Redesigning a minibinder for a LapB protein

The target, a LapB rubredoxin metal binding domain-containing protein from a Candidatus Rokubacteria bacterium (possibly one domain of it): MPAGRSRTSRARRALAVALGRVFLELEMLDEAADQFEKVEVRAPGSAVVHALLGAVFERRGETREAFEEYRRALLLGHAFDWPFRCEACGAAAPMWQDRCAQCRRWNSLRAAGA

The starting binder, 70 residues long: MSEEEREAVREMVEELEEAIVDEDADAAFRIFRKYYGKKISKRTLRALAELLPFLKEIDEAAEAFRRLSS

Here is the predicted structure of the unmutated complex.
């Protein structure tokens, strides 16, 4: 195996995403899902992967599953850009709340960025 | 697309994935030539060509394929 295993692993994940997108464009939905699930297993929590799985479910007519994947993708994709973050547990929130939804600590959300 | 074309695409992708993992640009180019003008449409081959930038050495193969397609 070549040196730089971490680069090879990242390249394989990028390839799997690219393959899945091609299969999705060609409406080969099972093959697309297989590729995206490979990425999810190896690197869970990718907003892009969940968005792409949402697209697969949508084209299959599986509307509820598509919605859940799209919702997860939005939450993951905004985690760094969400305006608030709990200072106690690090949970991201899209709007200010008086109580963190994750750890339930009161008045712990602080503005993120700047 | 037809079921026959779907099967050909699966076969082509399997071969391409192997070539990309092996970083074998010559093999990738041969695979594109193998399937060009057969059961796989130009539109589908164009979509599959989006995979070529994932190879360090495949840029030359992608350029050659684009010249063949013009």
């Amino acid at each position: 195996m070549p040196a730089g295993r971490s680069r090879t692993s990242r390249a394989r994940r990028a390839l799997a995403v690219a393959l899945g997108r091609v299969f999705l464009e060609l409406e080969m939905l099972d093959e697309a899902a297989d590729q995206f699930e490979k990425v999810e297993v190896r690197a869970p929590g990718s907003a892009v992967v969940h968005a792409l799985l949402g697209a697969v479910f949508e084209r299959r007519g599986e509307t509820r599953e598509a919605f859940e994947e799209y919702r997860r993708a939005l939450l993951l994709g905004h985690a760094f850009d969400w305006p608030f973050r709990c200072e106690a547990c690090g949970a991201a929130a899209p709007m200010w709340q008086d109580r963190c939804a994750q750890c339930r600590r009161w008045n712990s959300l602080r503005a993120a960025g700047a | 697309m037809s079921e026959e074309e779907r099967e050909a695409v699966r076969e082509m992708v399997e071969e391409l994935e192997e070539a990309i993992v092996d970083e074998d640009a010559d093999a990738a180019f041969r695979i594109f030539r193998k399937y060009y003008g057969k059961k796989i449409s130009k539109r589908t081959l164009r979509a599959l060509a989006e995979l070529l930038p994932f190879l360090k050495e495949i840029d030359e193969a992608a350029e050659a394929f684009r010249r063949l397609s013009s």

The site is mostly helical. The target presents a hydrophobic strip of Ala14, Leu15, Ala18, Leu19, Val22, Phe23 and Leu26, continuing to Met28 in a loop, with charged residues such as Arg21, Glu25 and Glu31 alongside. The binder meets it with its first and third helices.

All structures and effects here are computed, with outcomes judged from interface scores rather than experiments. In each round, a script makes substitutions in the parent sequence, the best design so far, and the variant is compared with that parent.

Round 1 makes Arg43→Tyr and Leu51→Lys in the binder's third helix. Arg43 only grazes the target's Glu25, while Leu51 rests against its Ala18, Leu19 and Val22. The variant is predicted to bind far worse, and the model cannot place it reliably. Burying a charged lysine in a hydrophobic patch is the likelier cause, though the tyrosine may contribute.

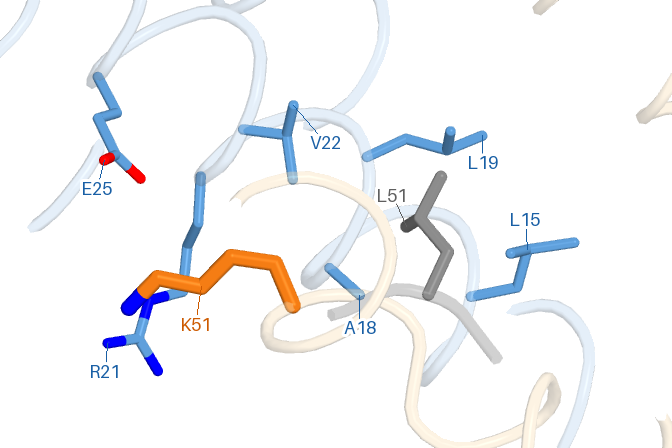
Leu51→Lys overlaid on the parent's pose, with the old side chain in gray, the new one in orange and target residues, including Ala18, Leu19 and Val22, in blue. Dashes in these pictures mark polar contacts in a single prediction; only those that persist from model to model count as bonds in the text.

Round 2 combines Ile20→Val with Arg43→Glu. Ile20, in the first helix, contacts the target's Leu15, and Arg43 lies at the edge of its Glu25. The result is inferior by the score, with no dependable binding arrangement. Valine may fall short of Leu15, and glutamate may repel Glu25.

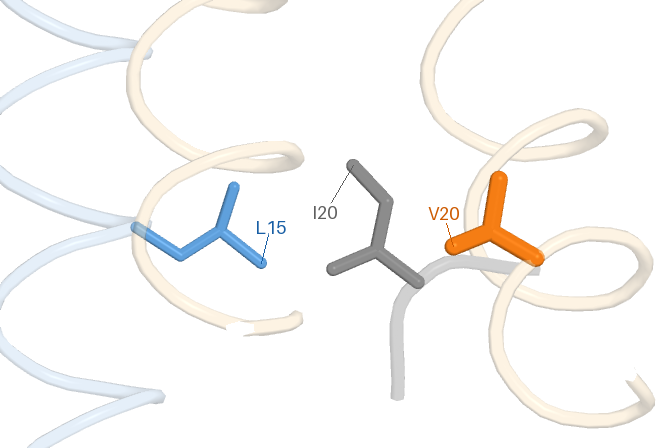
Ile20→Val beside the target's Leu15, overlaid on the parent's pose.

Round 3 tries Val21→Asp and Phe54→His. The first-helix valine brushes the target's Arg12, and the third-helix phenylalanine covers its Ala14, Leu15 and Ala18. This pair is expected to reduce affinity, and the docking becomes uncertain. A polar histidine plausibly suits that nonpolar surface poorly, but the aspartate could also be responsible.

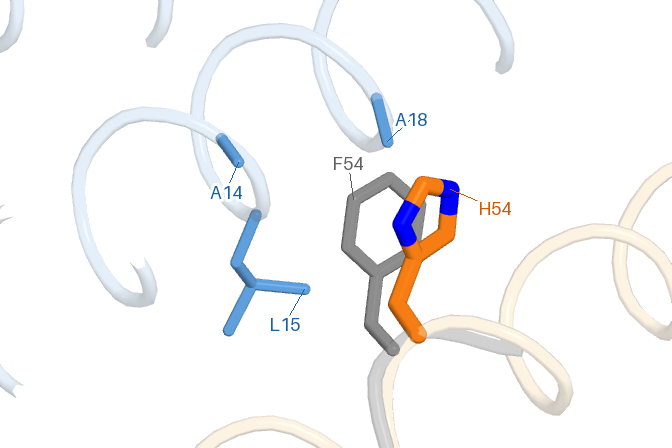
Phe54→His overlaid on the parent's pose, near the target's Ala14, Leu15 and Ala18.

Round 4 pairs Glu50→His with Phe54→Val. Glu50, in the third helix, has no consistent partner, whereas Phe54 lies on the target's Ala14, Leu15 and Ala18. The modelled interface improves, and both substitutions enter the parent sequence. His50 lightly meets the target's Val22 and Glu25, and Val54 keeps contact with Leu15. Binder Arg10 stops pressing against the target's Glu31 but retains their salt bridge. Removing a negative charge near Glu25 may help, and position 54 apparently can do without an aromatic ring.

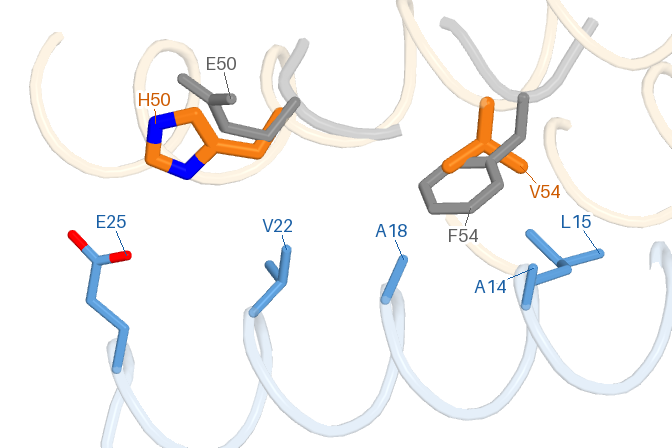
Phe54→Val and Glu50→His with the target's Ala14, Leu15, Ala18, Val22 and Glu25.

Round 5 changes the first helix with Arg10→Asn and Val13→Trp. Arg10 forms the salt bridge to the target's Glu31, and Val13 sits against its Leu19 and Phe23. The variant is far inferior by the score and has no trustworthy placement. Asparagine gives up the charge pairing, while tryptophan is probably too large for the space.

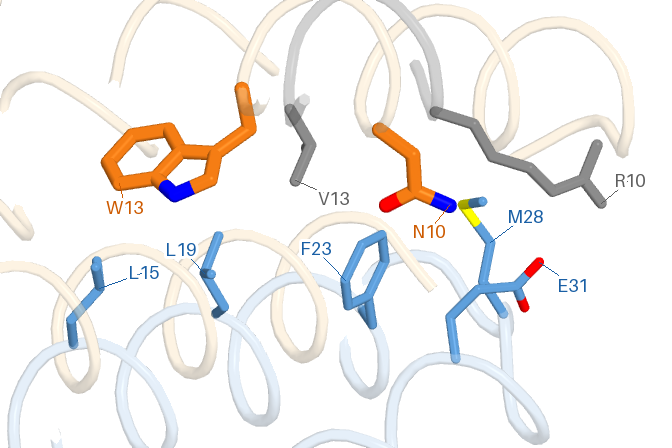
Val13→Trp and Arg10→Asn overlaid on the parent's pose, by the target's Leu19, Phe23 and Glu31.

Round 6 introduces Leu48→Lys and Leu51→Ala. Both third-helix leucines touch the target's Val22, and Leu51 also reaches Ala18 and Leu19. Predicted binding is much worse, and the model finds no convincing complex. Alanine likely leaves a hollow in the interface, while lysine adds a charge beside it.

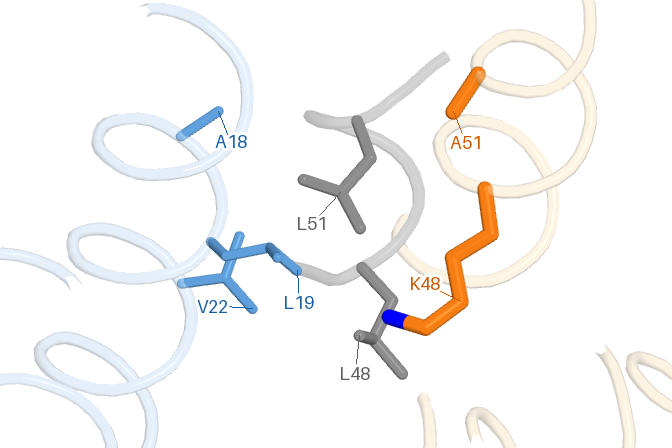
Leu51→Ala and Leu48→Lys overlaid on the parent's pose, facing the target's Ala18, Leu19 and Val22.

Round 7 brings Tyr36→Ala and Thr44→Val. Tyr36, in the second helix, makes no regular target contact, and Thr44, in the third, leans on the target's Leu26. The variant is superior by the score and becomes the parent sequence. Val44 keeps the Leu26 contact, and Ala36 stays clear of the target. Binder Val9 now reaches Leu26 too, and His50 settles against the target's Arg21 and Val22. Trading threonine's hydroxyl for a methyl should suit a leucine neighbor, though an indirect effect of Ala36 remains possible.

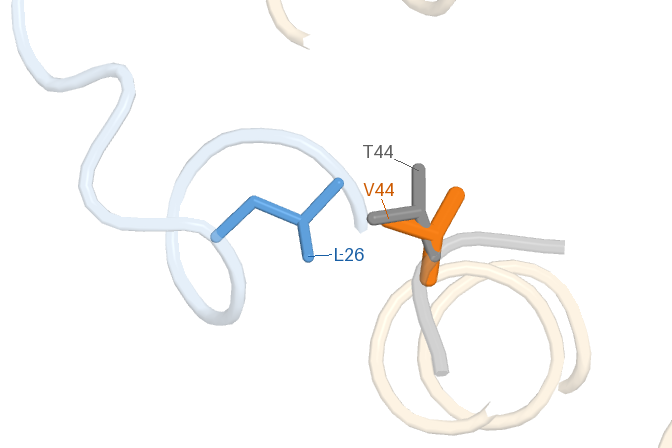
Thr44→Val next to the target's Leu26.

Round 8 makes Val13→Ala and Val21→Ala. Val13 contacts the target's Leu19 and Phe23, while Val21 skims its Arg12 and Leu15. The pair is expected to enhance affinity and is carried forward. Ala13 holds the same partners, and Ala21 just reaches the target's Thr8. Binder Leu16 and Ile20 gain contacts with the target's Leu15 and Ala11, respectively, and Glu17 hydrogen-bonds to its Gln35. Binder Met1 and Val9 lose the target's Met28, and Leu48 eases away from Val22. Smaller side chains may let the first helix seat more closely.

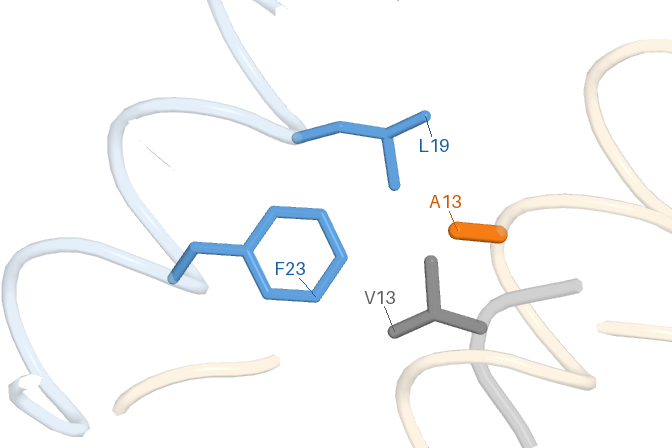
Val13→Ala against the target's Leu19 and Phe23.

Round 9 tests His50→Glu with Val54→Ala. In the current parent, His50 lies against the target's Arg21 and Val22 and hydrogen-bonds to Glu25, while Val54 touches Ala14. The modelled interface deteriorates sharply. Glu50 loses the hydrogen bond and only brushes Ala18, Arg21 and Val22. Ala54 still meets Ala14, and binder Arg43 gains a hydrogen bond to the backbone of Glu25. The loss of histidine's contacts is a likely cause, perhaps compounded by less nonpolar bulk at 54.

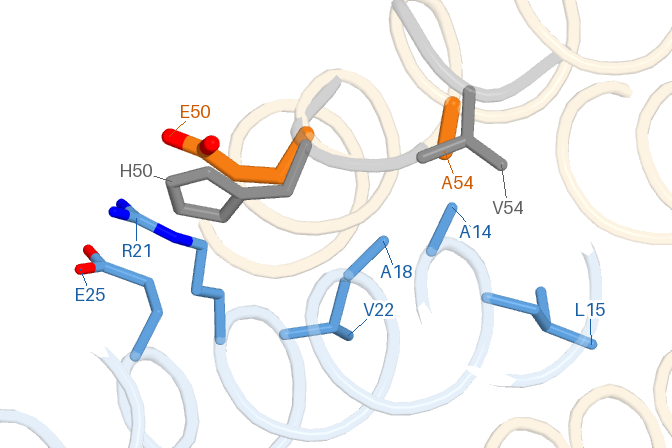
His50→Glu and Val54→Ala with target residues including Ala14, Arg21, Val22 and Glu25.

Round 10 couples His50→Glu with Phe65→Asp. His50 engages the target's Arg21, Val22 and Glu25, and Phe65, in the third helix, has no steady partner there. The variant is predicted to bind worse. Glu50 now puts its negative charge close to Glu25, and binder Arg43 loses the target's Leu26. Asp65 contacts the target's Arg7 and forms a salt bridge with the target's Arg10, but this does not compensate. Two setbacks sharing Glu50 suggest that an acid fits poorly here.

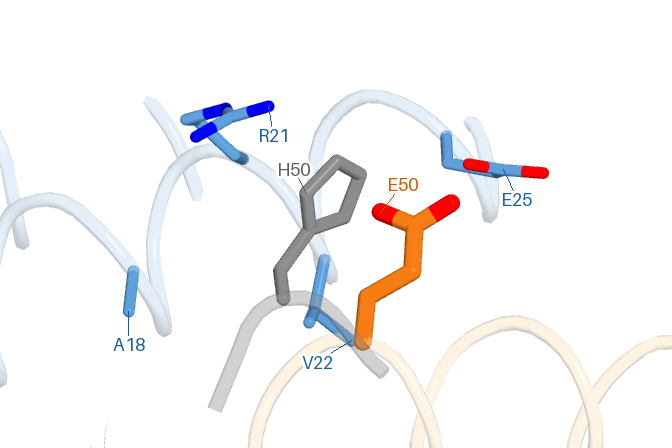
His50→Glu near the target's Ala18, Arg21, Val22 and Glu25.

Round 11 applies Arg6→Leu and Ala21→Leu to the first helix. Arg6 rests on the target's Met28, and Ala21 is in slight contact with its Thr8. The score rates the variant far inferior. Leu6 keeps Met28, and Leu21 presses on the target's Arg12 and Leu15. Although some contacts form elsewhere, binder Ala13 loses the target's Leu19, Leu16 loses Leu15, and Glu17 loses its hydrogen bond to Gln35. The larger residue at 21 may prop the helix out of position.

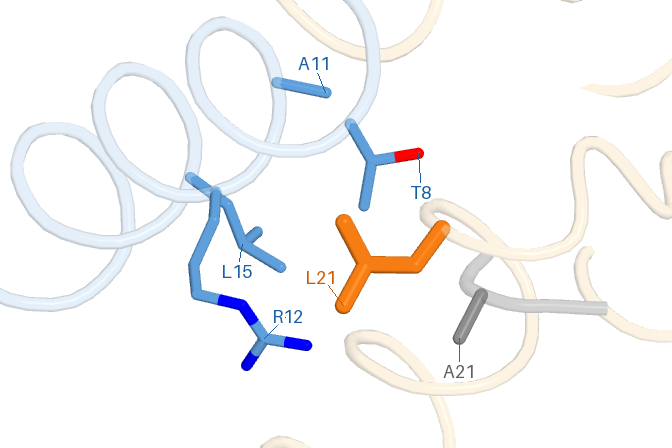
Ala21→Leu by the target's Thr8, Ala11, Arg12 and Leu15, with the parent overlaid on the new pose.

Round 12 makes Arg46→Asn and Leu51→Glu in the third helix. Arg46 glances off the target's Glu25, and Leu51 sits on its Ala18, Leu19 and Val22. The pair is expected to reduce affinity greatly, and no reliable pose emerges. Glutamate, like lysine, would have to shed water to enter this hydrophobic patch, which probably explains much of the loss.

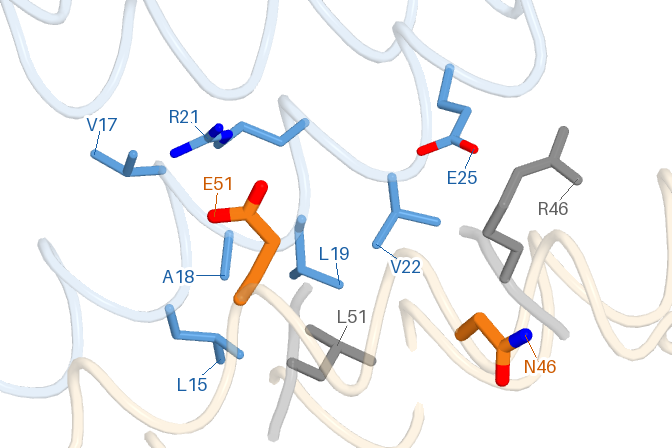
Leu51→Glu and Arg46→Asn overlaid on the parent's pose, near the target's Ala18, Leu19, Val22 and Glu25.

Round 13 joins Leu51→Pro to Ile58→Arg. Leu51 has the same hydrophobic partners, while Ile58, farther along the helix, has no lasting target contact. The modelled interface deteriorates. Pro51 only skims the target's Ala14 and Ala18, and Arg58 finds no partner. The binder shifts, making some new contacts but losing those from its Ala13, Arg43 and Ala47 to the target's Phe23, Leu26 and Glu25, respectively. Proline probably both underfills the patch and disturbs the helix.

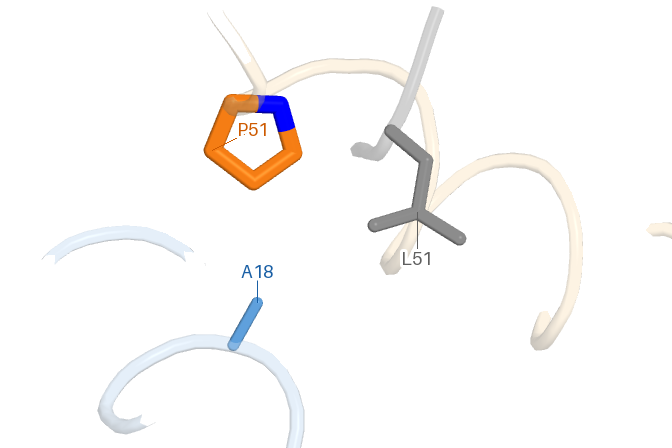
Leu51→Pro beside the target's Ala18, with the parent overlaid on the new pose.

Round 14 tries Ala21→Leu with Glu23→Lys. Ala21 grazes the target's Thr8, and Glu23, in the following loop, lies against that threonine and hydrogen-bonds to it. The variant is inferior by the score. Leu21 contacts the target's Ala11, Arg12 and Leu15, while Lys23 has no stable partner. As in round 11, the binder's Leu16 and Glu17 lose their links to Leu15 and Gln35, again suggesting crowding at 21. Lysine may also be repelled by the target's nearby arginines.

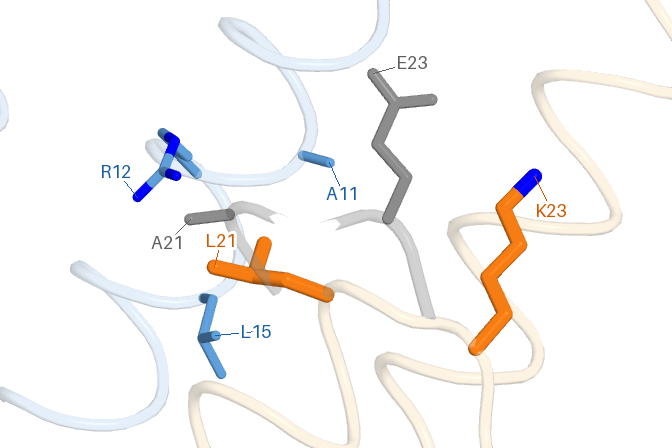
Ala21→Leu and Glu23→Lys with the target's Ala11, Arg12 and Leu15, the parent overlaid on the new pose.

Round 15 combines Arg10→Asn and Leu51→Phe. Arg10 contacts the target's Met28 and pairs with Glu31, and Leu51 nestles among its Ala18, Leu19 and Val22. The design is predicted to bind far worse, with its position on the target unresolved. Phenylalanine is hydrophobic but may be the wrong shape, although losing the salt bridge could equally account for the result.

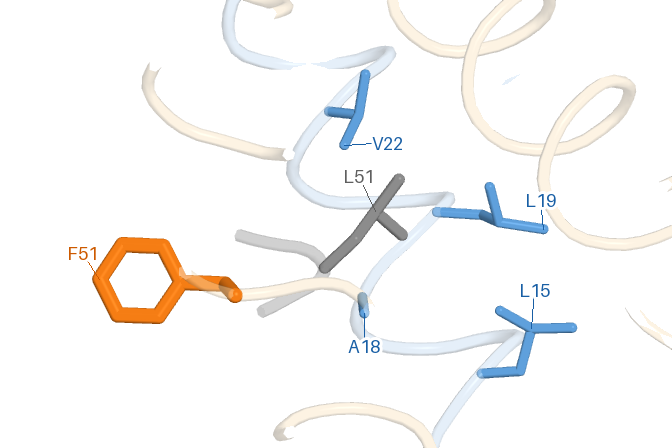
Leu51→Phe overlaid on the parent's pose, among the target's Leu15, Ala18, Leu19 and Val22.

Round 16 introduces Glu23→Asp and Leu48→Met. Glu23 hydrogen-bonds to the target's Thr8, and Leu48 has only marginal contact with its Val22. The modelled interface improves, making this the parent sequence. Asp23 forms a salt bridge with the target's Arg7, Met48 remains marginal, and binder Val54 regains the target's Leu15. The new charge pair is a plausible reason, though methionine's share cannot be separated.

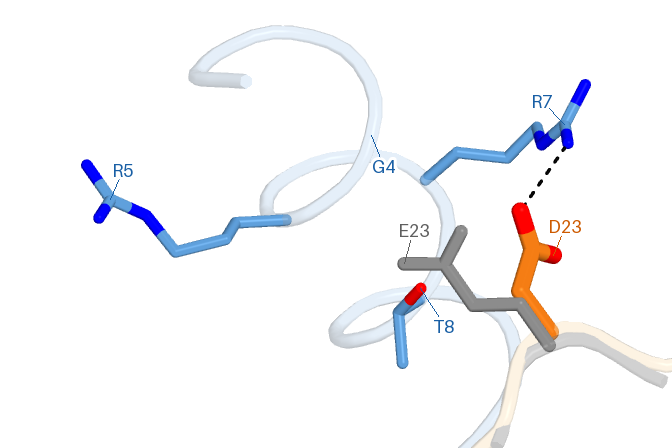
Glu23→Asp near the target's Arg5, Arg7 and Thr8.

Round 17 makes Arg46→Tyr and Ala47→Leu in the third helix. Arg46 brushes the target's Glu25, and Ala47 fits against its Val22, Glu25 and Leu26. The variant is far inferior by the score. Tyr46 has no consistent contact, while Leu47 keeps alanine's partners. Binder Met1 and Val9 lose the target's Leu26, with Met1 moving to Met28, and Leu16 loses Leu15. Extra bulk at 47 may wedge the proteins apart, and removing a positive charge near Glu25 could add to the cost.

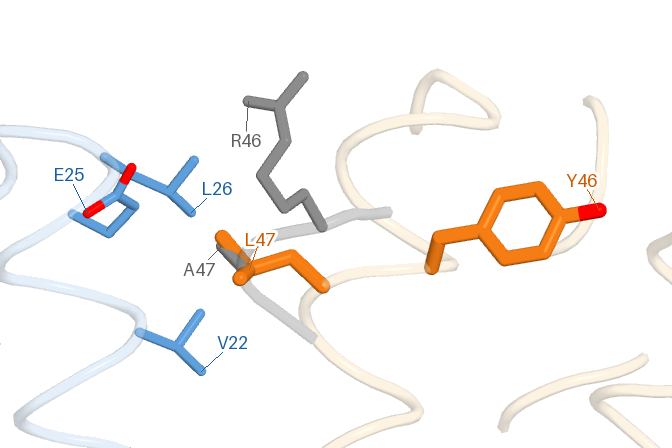
Ala47→Leu and Arg46→Tyr with the target's Val22, Glu25 and Leu26.

The best design is the one from round 16, carrying Val13→Ala, Val21→Ala, Glu23→Asp, Tyr36→Ala, Thr44→Val, Leu48→Met, Glu50→His and Phe54→Val. It is predicted to bind far better than the starting binder, and its interface is modelled with confidence.

Its sequence: MSEEEREAVREMAEELEEAIADDDADAAFRIFRKYAGKKISKRVLRAMAHLLPVLKEIDEAAEAFRRLSS

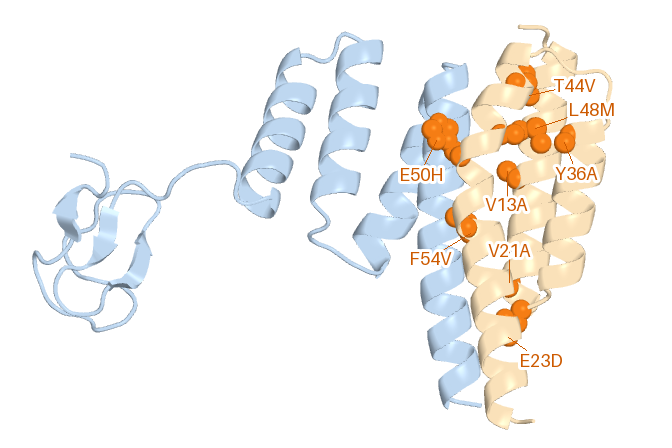
The final complex, with the target in pale blue, the binder in pale orange and side chains that differ from the start as orange spheres.

Because substitutions come in pairs, the preferences at single positions are inferences. The predictions favor covering the target's hydrophobic strip with nonpolar side chains of modest size. Binder Leu51 belongs on Ala18, Leu19 and Val22, as every variant replacing it fares worse. Around it, the binder's Val54, Leu16 and Ile20 cover the target's Leu15, while Val9 and Val44 cover Leu26. Binder positions 13, 21 and 47 do best with alanine, apparently because the helices need room to approach.

At the rim, the predictions favor complementary polar groups: binder Arg10 with the target's Glu31, Glu17 with Gln35 and Lys38, Asp23 with Arg7, and His50 with Glu25. They disfavor charge or proline at 51, a polar residue at 54, acids near the target's Glu25, lysine at 23, and bulky residues where alanine already fits.